The chemical problem at this site was to cover leucine-rich patches, spread over helices and strands, while accommodating the charged side chains and exposed backbone around them. The target was a Tir chaperone (CesT) family protein from Roseateles, and the binder was a nanobody. All structures and binding effects described here came from computation rather than experiment.

Target sequence: MTSPLDTSTPTSDLSAALPAHVGPLLAHVHGLTRAAARALGMDADAAEQAARDGGLVLDGEAVLLSPVALASAQESKLVVSVTLGLRLGEMPPAALIALLAQAPGLLAVHGMTIGSDPDGMLALHRVVDAETASSESLVQDMLTARQLALLLQDAATPKEQ

Starting nanobody: QVQLQESGGGLVQPGGSLRLSCAASGFTSSFNYMSWVRQAPGEGREWVSFIMKHTGETYYADSVKGRFTIARDNVKNTLYLLMDSLKSDDTAVYYCAKIVVGDDDYDFDYWGQGTQVTVSS

Predicted complex (target, then binder):
Amino acid sequence: MTSPLDTSTPTSDLSAALPAHVGPLLAHVHGLTRAAARALGMDADAAEQAARDGGLVLDGEAVLLSPVALASAQESKLVVSVTLGLRLGEMPPAALIALLAQAPGLLAVHGMTIGSDPDGMLALHRVVDAETASSESLVQDMLTARQLALLLQDAATPKEQ
Amino acid sequence: QVQLQESGGGLVQPGGSLRLSCAASGFTSSFNYMSWVRQAPGEGREWVSFIMKHTGETYYADSVKGRFTIARDNVKNTLYLLMDSLKSDDTAVYYCAKIVVGDDDYDFDYWGQGTQVTVSS
């Protein structure tokens, strides 16, 4: 008999499962991510992998779709994040100040914020309602966020003299 | 390939504390849904906690809420479980795993070998 944990294990074997609305939220975001990836031109296998990863690569940068389970499915959020390719700990102070100076405009005009992920990677973030998001709206959010990220990367990168 | 190695288990008395570690190697980019699962002798597996990579949001089973803390160091590619106020019911082999999500359900994959935690007086 092999170890009961040597490959994958269906959730039906667990004596305690994830909170009741968390599993459905993860599955919903999985489907949205796959559909968005397909709409961006990825083939079926790549789109399924993007759904399993919770993100994809768009023009060389990571785009992440992260569920946030709150008290109920109706309150739960989906965070669309596009990495800036800049690490907080590696930025000169002047470049960081210039980047943060953009935050009020990004929030007011585009509903986006600059922040770091837990790894210290800087990113743009937009929060949407998980229940009402569609693959079409998410693709538009991703493309908008990616274009803004390109502008911020350029502005934050010191030019060689 | 991805490999997960748990460590930090041992024998402790009730009320004691332990920190478990899960080192990941061979992994490329995505640990989006990392989890701790435990299995007591002669019982099925019990989900304990998971953490979202990008938001850092944490989730706990009711049986451990308030006593256990999941954390991750993505620079070291290491997942932690800080266990406080340990009880005899916490005696189990602890595994780290990745949650894999499908259209209808979720499952756990990329299991380590486990680390034994024994709580006895």
């Amino acid at each position: 008999m092999t170890s009961p944990l040597d490959t994958s294990t269906p959730t039906s074997d667990l004596s305690a499962a994830l909170p009741a609305h968390v599993g459905p939220l993860l599955a919903h975001v999985h489907g949205l991510t796959r559909a968005a990836a397909r709409a961006l031109g990825m083939d079926a296998d790549a789109a399924e992998q993007a759904a399993r990863d919770g993100g994809l690569v768009l023009d060389g940068e990571a785009v992440l779709l992260s569920p946030v389970a709150l008290a109920s499915a109706q309150e739960s959020k989906l965070v669309v994040s596009v990495t800036l390719g800049l690490r907080l700990g590696e930025m000169p102070p002047a470049a960081l100040i210039a980047l943060l100076a953009q935050a009020p405009g990004l929030l007011a005009v585009h509903g986006m914020t600059i922040g770091s992920d837990p790894d210290g990677m800087l990113a743009l973030h937009r929060v949407v309602d998980a229940e009402t998001a569609s693959s079409e709206s998410l693709v538009q959010d991703m493309l908008t966020a990616r274009q803004l990220a390109l502008l911020l990367q350029d502005a934050a990168t010191p030019k060689e003299q | 390939q991805v490999q997960l190695q748990e460590s930090g288990g041992g024998l402790v008395q009730p009320g004691g504390s332990l920190r478990l570690s899960c080192a990941a190697s061979g992994f490329t980019s995505s640990f989006n849904y990392m989890s701790w699962v435990r299995q007591a002798p002669g019982e099925g597996r019990e989900w304990v906690s998971f953490i979202m990579k990008h938001t850092g949001e944490t989730y706990y089973a009711d049986s451990v809420k308030g006593r256990f803390t999941i954390a991750r160091d993505n620079v070291k590619n290491t997942l932690y479980l800080l266990m406080d106020s340990l009880k005899s019911d916490d005696t189990a082999v602890y595994y780290c795993a990745k949650i894999v999500v499908g259209d209808d359900d979720y499952d756990f994959d990329y299991w380590g070998q486990g680390t034994q935690v024994t709580v006895s007086s």

Residues are numbered sequentially along each chain, without an antibody numbering scheme. Each round made two swaps in the incumbent, the best binder so far, so neither was tested alone.

## Round 1

With Thr55→Met and Tyr106→Ser, the modelled interface deteriorated. Tyr106 in CDR3 had packed against target Thr11, Leu18 and Gly23 and hydrogen-bonded to the Leu18 backbone, whereas Thr55 in CDR2 had only grazed the surface. Losing the ring was a plausible cause, but the variant could not be placed reliably.

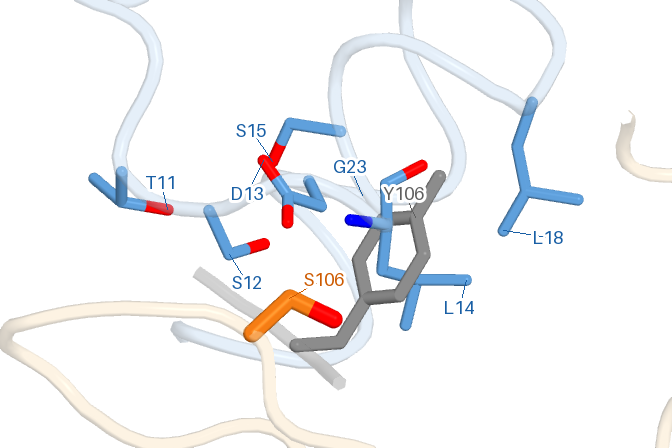
Tyr106→Ser near target Thr11, Leu18 and Gly23, with the old side chain gray, the new one orange and target residues blue. Dashes in these pictures mark polar contacts in a single prediction; some don't hold up in repeat predictions, and the text doesn't count them.

## Round 2

Lys53→Arg with Asp109→Pro was far inferior by the score. Lys53 in CDR2 had brushed target Pro118 and Asp119, and Asp109 in CDR3 had skimmed target Thr7 and Ser8. Such faint contacts explained little, and no dependable pose emerged, although proline may have distorted CDR3.

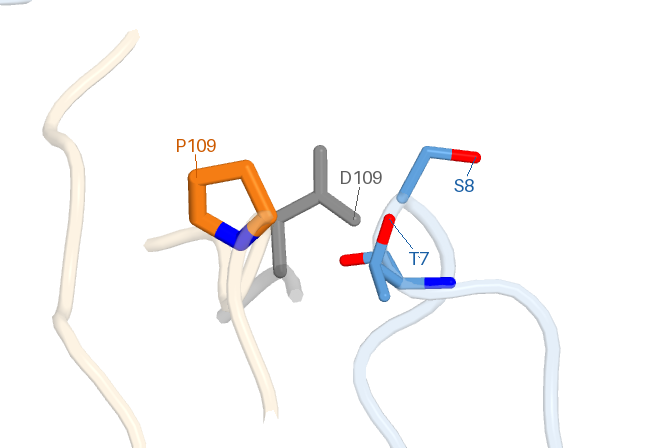
Asp109→Pro beside target Thr7 and Ser8.

## Round 3

Thr55→Leu and Asp103→Thr left the score essentially unchanged, and the starting design remained the incumbent. Leu55 gained packing against target Ser66 and Val79, while CDR3 position 103 gave up its salt bridge to target Arg34. Gain and loss may have cancelled.

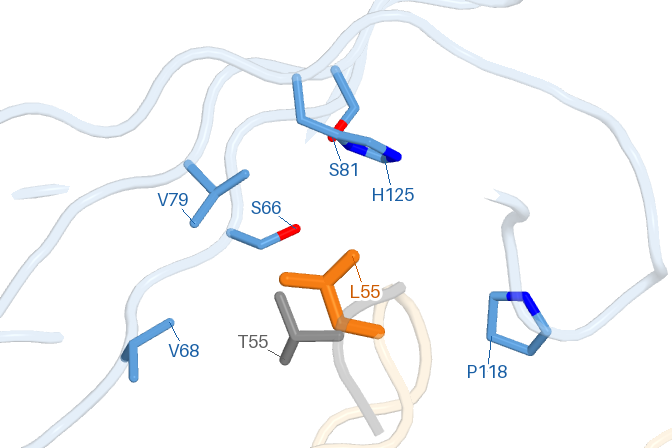
Thr55→Leu with target Ser66, Val68 and Val79.

## Round 4

After Lys53→Arg and Tyr106→Phe, the modelled interface improved, and both swaps were kept. In a shifted pose, Arg53 formed a salt bridge with target Asp119. Phe106 lacked the hydroxyl for bonding to the target's Leu18 backbone, but added packing on Leu14, Ser15 and Leu26, a largely nonpolar patch that probably suited a plain ring. Arginine's presence here also cast suspicion on Asp109→Pro in round 2.

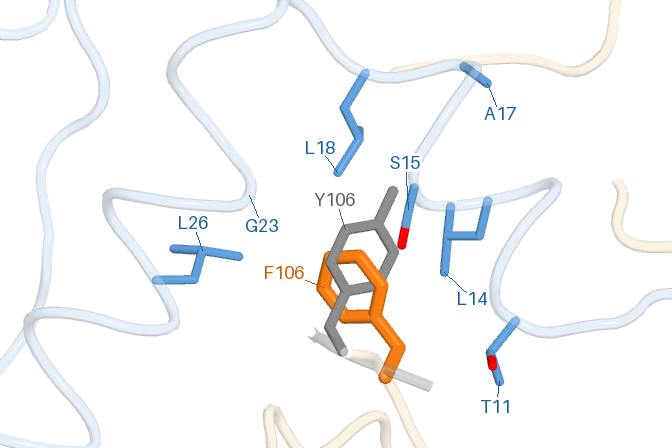
Tyr106→Phe among target Leu14, Leu18 and Leu26.

## Round 5

Ser30→Leu and Asp104→Tyr gave a design that was superior by the score and became the incumbent. In CDR1, Ser30 had hardly reached target Asp53 and Leu64, whereas the larger leucine rested on target Gly55 and Leu56. Position 104 in CDR3 made no lasting contact before or after, so the new packing was the more visible explanation.

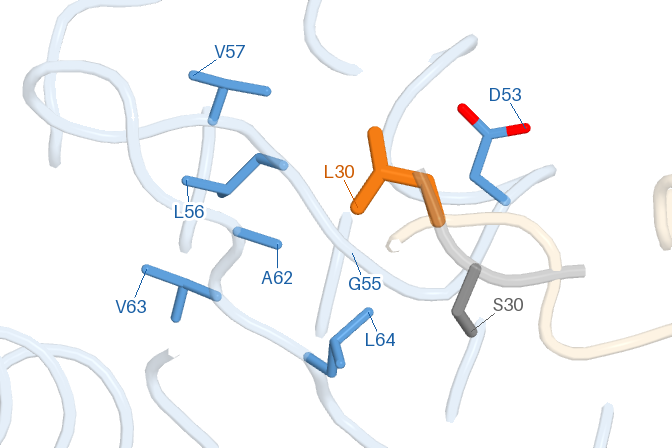
Ser30→Leu beside target Gly55, Leu56 and Leu64.

## Round 6

Thr55→Met was paired with Tyr59→Ile, and the modelled interface deteriorated sharply. Met55 traded target Val68 for Ser66 and Val79. Also in CDR2, Tyr59 had covered target Leu18, Pro19 and Val22; isoleucine retained only Pro19 while reaching Leu70. Poorer coverage of that nonpolar patch may have contributed.

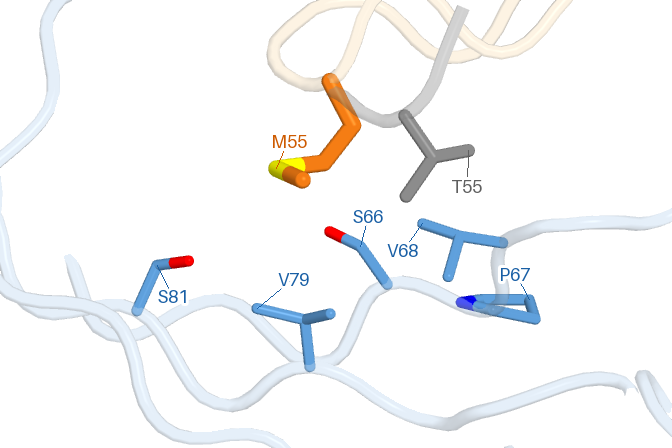
Thr55→Met with target Ser66, Val68 and Val79.

## Round 7

The CDR2 swaps Met52→Asn and Arg53→Thr proved inferior by the score. Position 52 was marginal with either side chain. Threonine, short and uncharged, lost the arginine's salt bridge to target Asp119 and its packing on Pro118, a likely cost. The binder also shifted, taking its Leu30 off target Gly55 and Leu56.

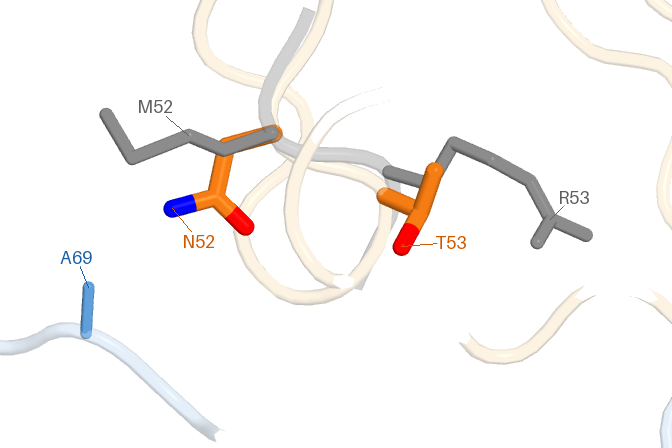
Met52→Asn and Arg53→Thr with target Ala69, the old binder superimposed on the new pose.

## Round 8

Asn32→Gln with Tyr59→Ile scored about level with the incumbent, which was retained. The longer Gln32 in CDR1 hydrogen-bonded to target Ser66 and the backbone of Gly54 and Leu65, while Ile59 held only target Leu18. The added polar contacts perhaps offset the reduced packing.

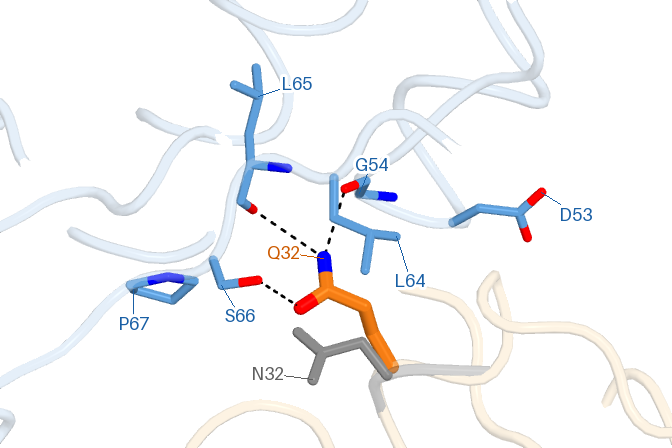
Asn32→Gln near target Gly54, Leu65 and Ser66.

## Round 9

His54→Tyr and Phe106→Val caused a large deterioration in the modelled interface. Valine reached only target Leu14, where the ring had also spanned Ser15, Leu18 and Leu26, suggesting that it was too small. The pose moved, and CDR2 position 54 left target Leu64 and Pro118 for Val68 while keeping Ser66.

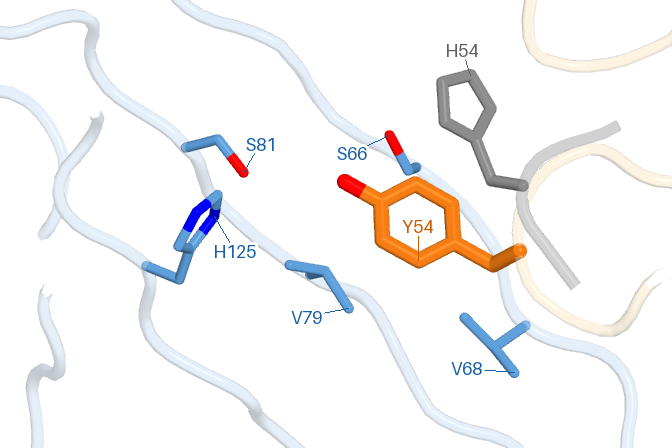
His54→Tyr near target Ser66 and Val68, the old binder overlaid on the new pose.

## Round 10

The variant carrying Ser29→Pro and Tyr59→Met was markedly inferior by the score. Proline, which has no backbone NH, lost the main-chain hydrogen bond from CDR1 to target Asp119, and the binder's Arg53 lost its salt bridge there too. Met59 kept target Leu18 and Pro19 but exchanged Val22 for Leu70. Either disturbance could have mattered.

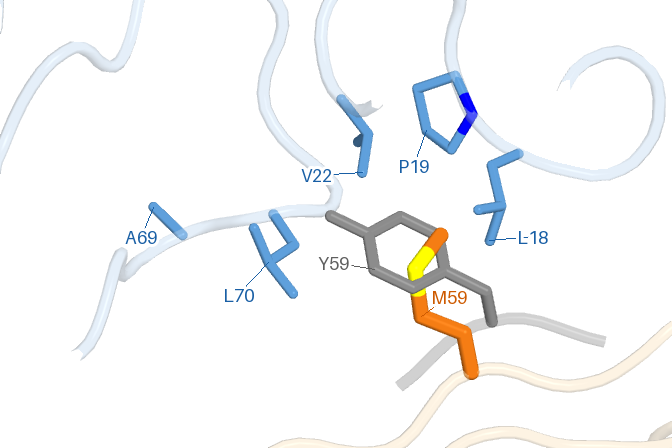
Tyr59→Met among target Leu18, Pro19, Val22 and Leu70.

## Round 11

On introducing Tyr33→Gln and Val101→Gln, the modelled interface deteriorated. Tyr33 in CDR1 had lain against target Leu26 and Pro67; glutamine, presumably a poorer match for these nonpolar residues, scarcely met Pro67. In the altered pose, Gln101 in CDR3 packed on target Leu26 and Ala27 but lacked the earlier backbone hydrogen bond to His30.

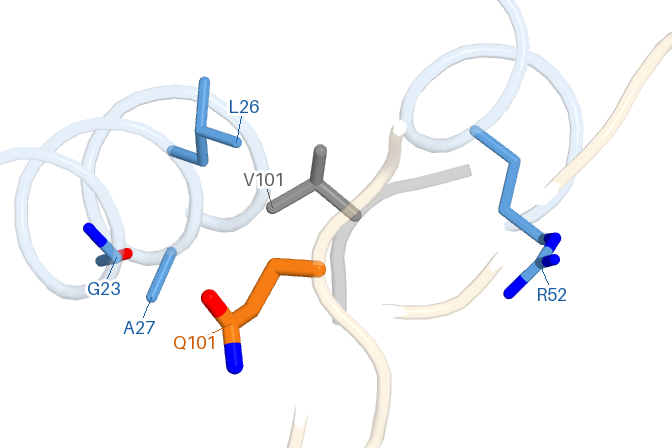
Val101→Gln beside target Leu26 and Ala27.

## Round 12

Phe50→Glu together with Tyr59→Phe was much inferior by the score. Phe50 in CDR2 had covered target Leu14 and Leu26, whereas glutamate only brushed Leu26, and a charge was probably unwelcome beside those leucines. The binder repositioned, with its Phe59 keeping target Val22 but leaving Leu18 and Pro19 for Pro67 and Ala69.

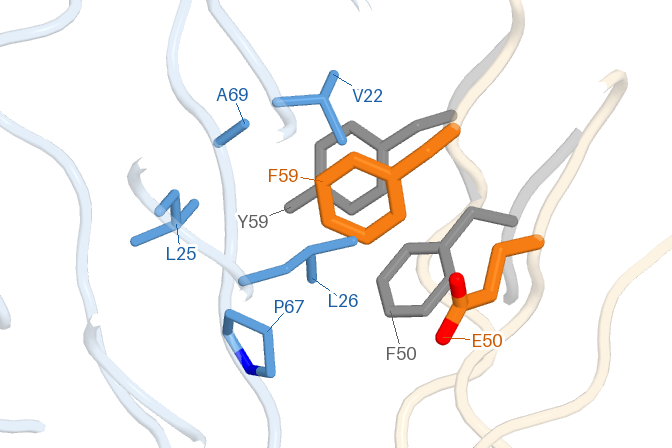
Tyr59→Phe and Phe50→Glu near target Val22, Leu26 and Pro67, the old binder laid over the new pose.

## Round 13

Glu57→Gln and Gly102→Thr improved the modelled interface and were carried forward. Gln57 in CDR2 preserved the packing on target Val68 and Ala69 and the hydrogen bond to the Ala69 backbone. Thr102 in CDR3 settled against target His30, which glycine had hardly touched, and binder Tyr104 reached target Ala27. Added packing, removal of a negative charge, or both may have helped.

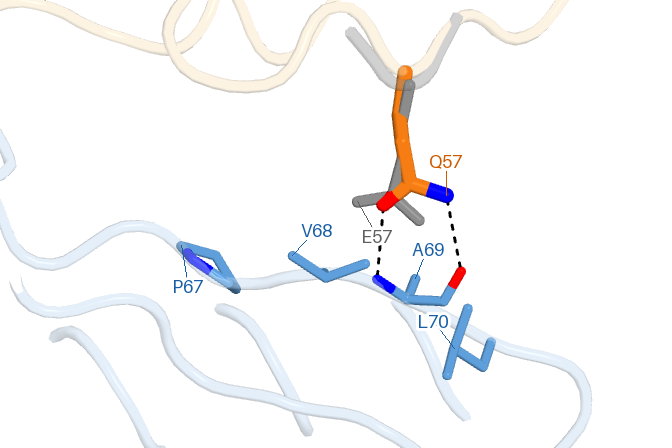
Glu57→Gln alongside target Val68 and Ala69.

## Round 14

With Phe106→Tyr and Asp109→Ala, the modelled interface deteriorated severely. Asp109 had by now formed a salt bridge with target Arg52, which alanine could not replace. As the pose shifted, Tyr106 lost target Leu14, Ser15 and Leu26. This agreed with the preference for phenylalanine inferred in round 4, without separating it from the lost charge pair.

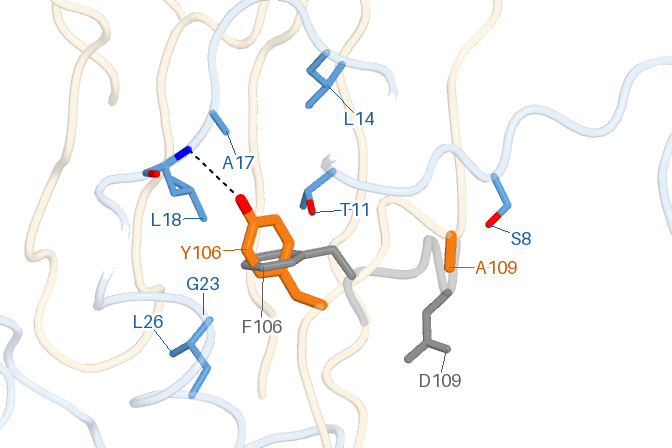
Phe106→Tyr and Asp109→Ala with target Thr11, Leu14, Leu18 and Leu26.

## Round 15

The CDR3 pair Val100→Trp and Val101→His was superior by the score and entered the incumbent. Tryptophan extended the packing from target Arg52 to His30, plausibly through its broad ring. His101 lay on target Gly23 and Leu26, without the former backbone bond to His30. Framework residues Gln39 and Trp47 also gained hydrogen bonds to target Asp6 and Ser12, respectively, so the benefit may have been distributed.

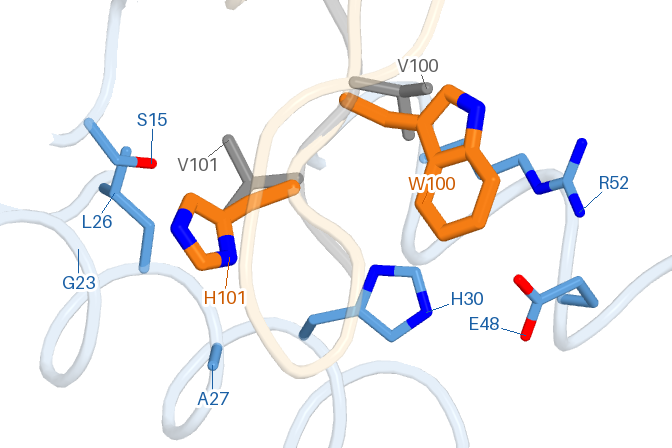
Val100→Trp and Val101→His near target Gly23, Leu26, His30 and Arg52.

## Round 16

Arg53→Trp and Tyr59→Ile yielded a design far inferior by the score. Tryptophan forfeited the salt bridge to target Asp119 and merely grazed Pro118, while Ile59 kept target Leu18 but lost Pro19. Bulk at position 53 seemed a poor substitute for charge, although the cost may have been shared.

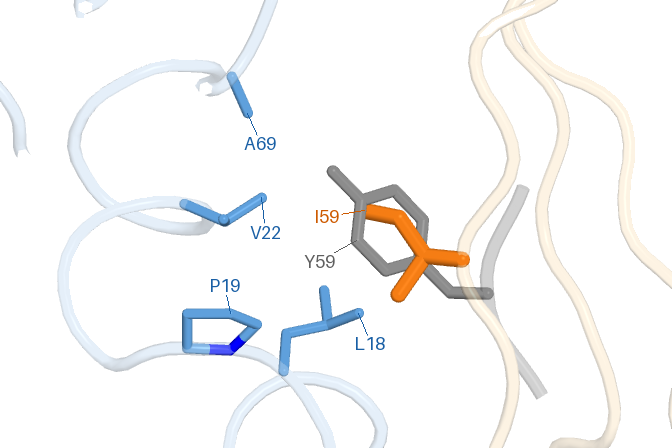
Tyr59→Ile beside target Leu18 and Pro19.

## The resulting design

The round 15 design was the best overall, far superior to the start by the score and with a confidently predicted interface. It carried Ser30→Leu, Lys53→Arg, Glu57→Gln, Val100→Trp, Val101→His, Gly102→Thr, Asp104→Tyr and Tyr106→Phe.

Final sequence: QVQLQESGGGLVQPGGSLRLSCAASGFTSLFNYMSWVRQAPGEGREWVSFIMRHTGQTYYADSVKGRFTIARDNVKNTLYLLMDSLKSDDTAVYYCAKIWHTDYDFDFDYWGQGTQVTVSS

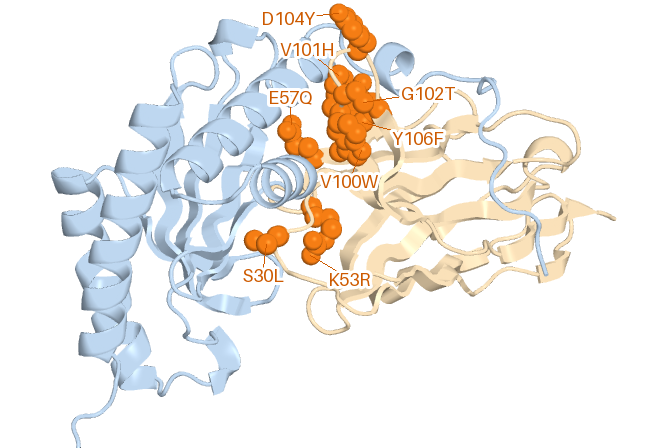
The final complex, with the target pale blue, the binder pale orange and side chains changed from the start as orange spheres.

The predictions favored aromatic coverage of the target's Leu14, Leu18, Pro19 and Leu26, supplied by binder Phe50, Tyr59 and Phe106. Further packing came from binder Leu30 on target Gly55 and Leu56, Tyr33 on target Pro67, and Trp100 on target His30 and Arg52. Among polar contacts, they favored complementary charges, with binder Arg53 facing target Asp119 and binder Asp109 facing target Arg52, alongside hydrogen bonds from binder His54 and Gln57 to target Ser66 and Ala69.

They disfavored designs that put small or polar side chains in place of the rings at binder positions 33, 50 and 106, broke either of those salt bridges, or introduced proline at 29 or 109. No design replacing Tyr59 came out ahead. Because swaps always came in pairs, each single-position preference remained an inference.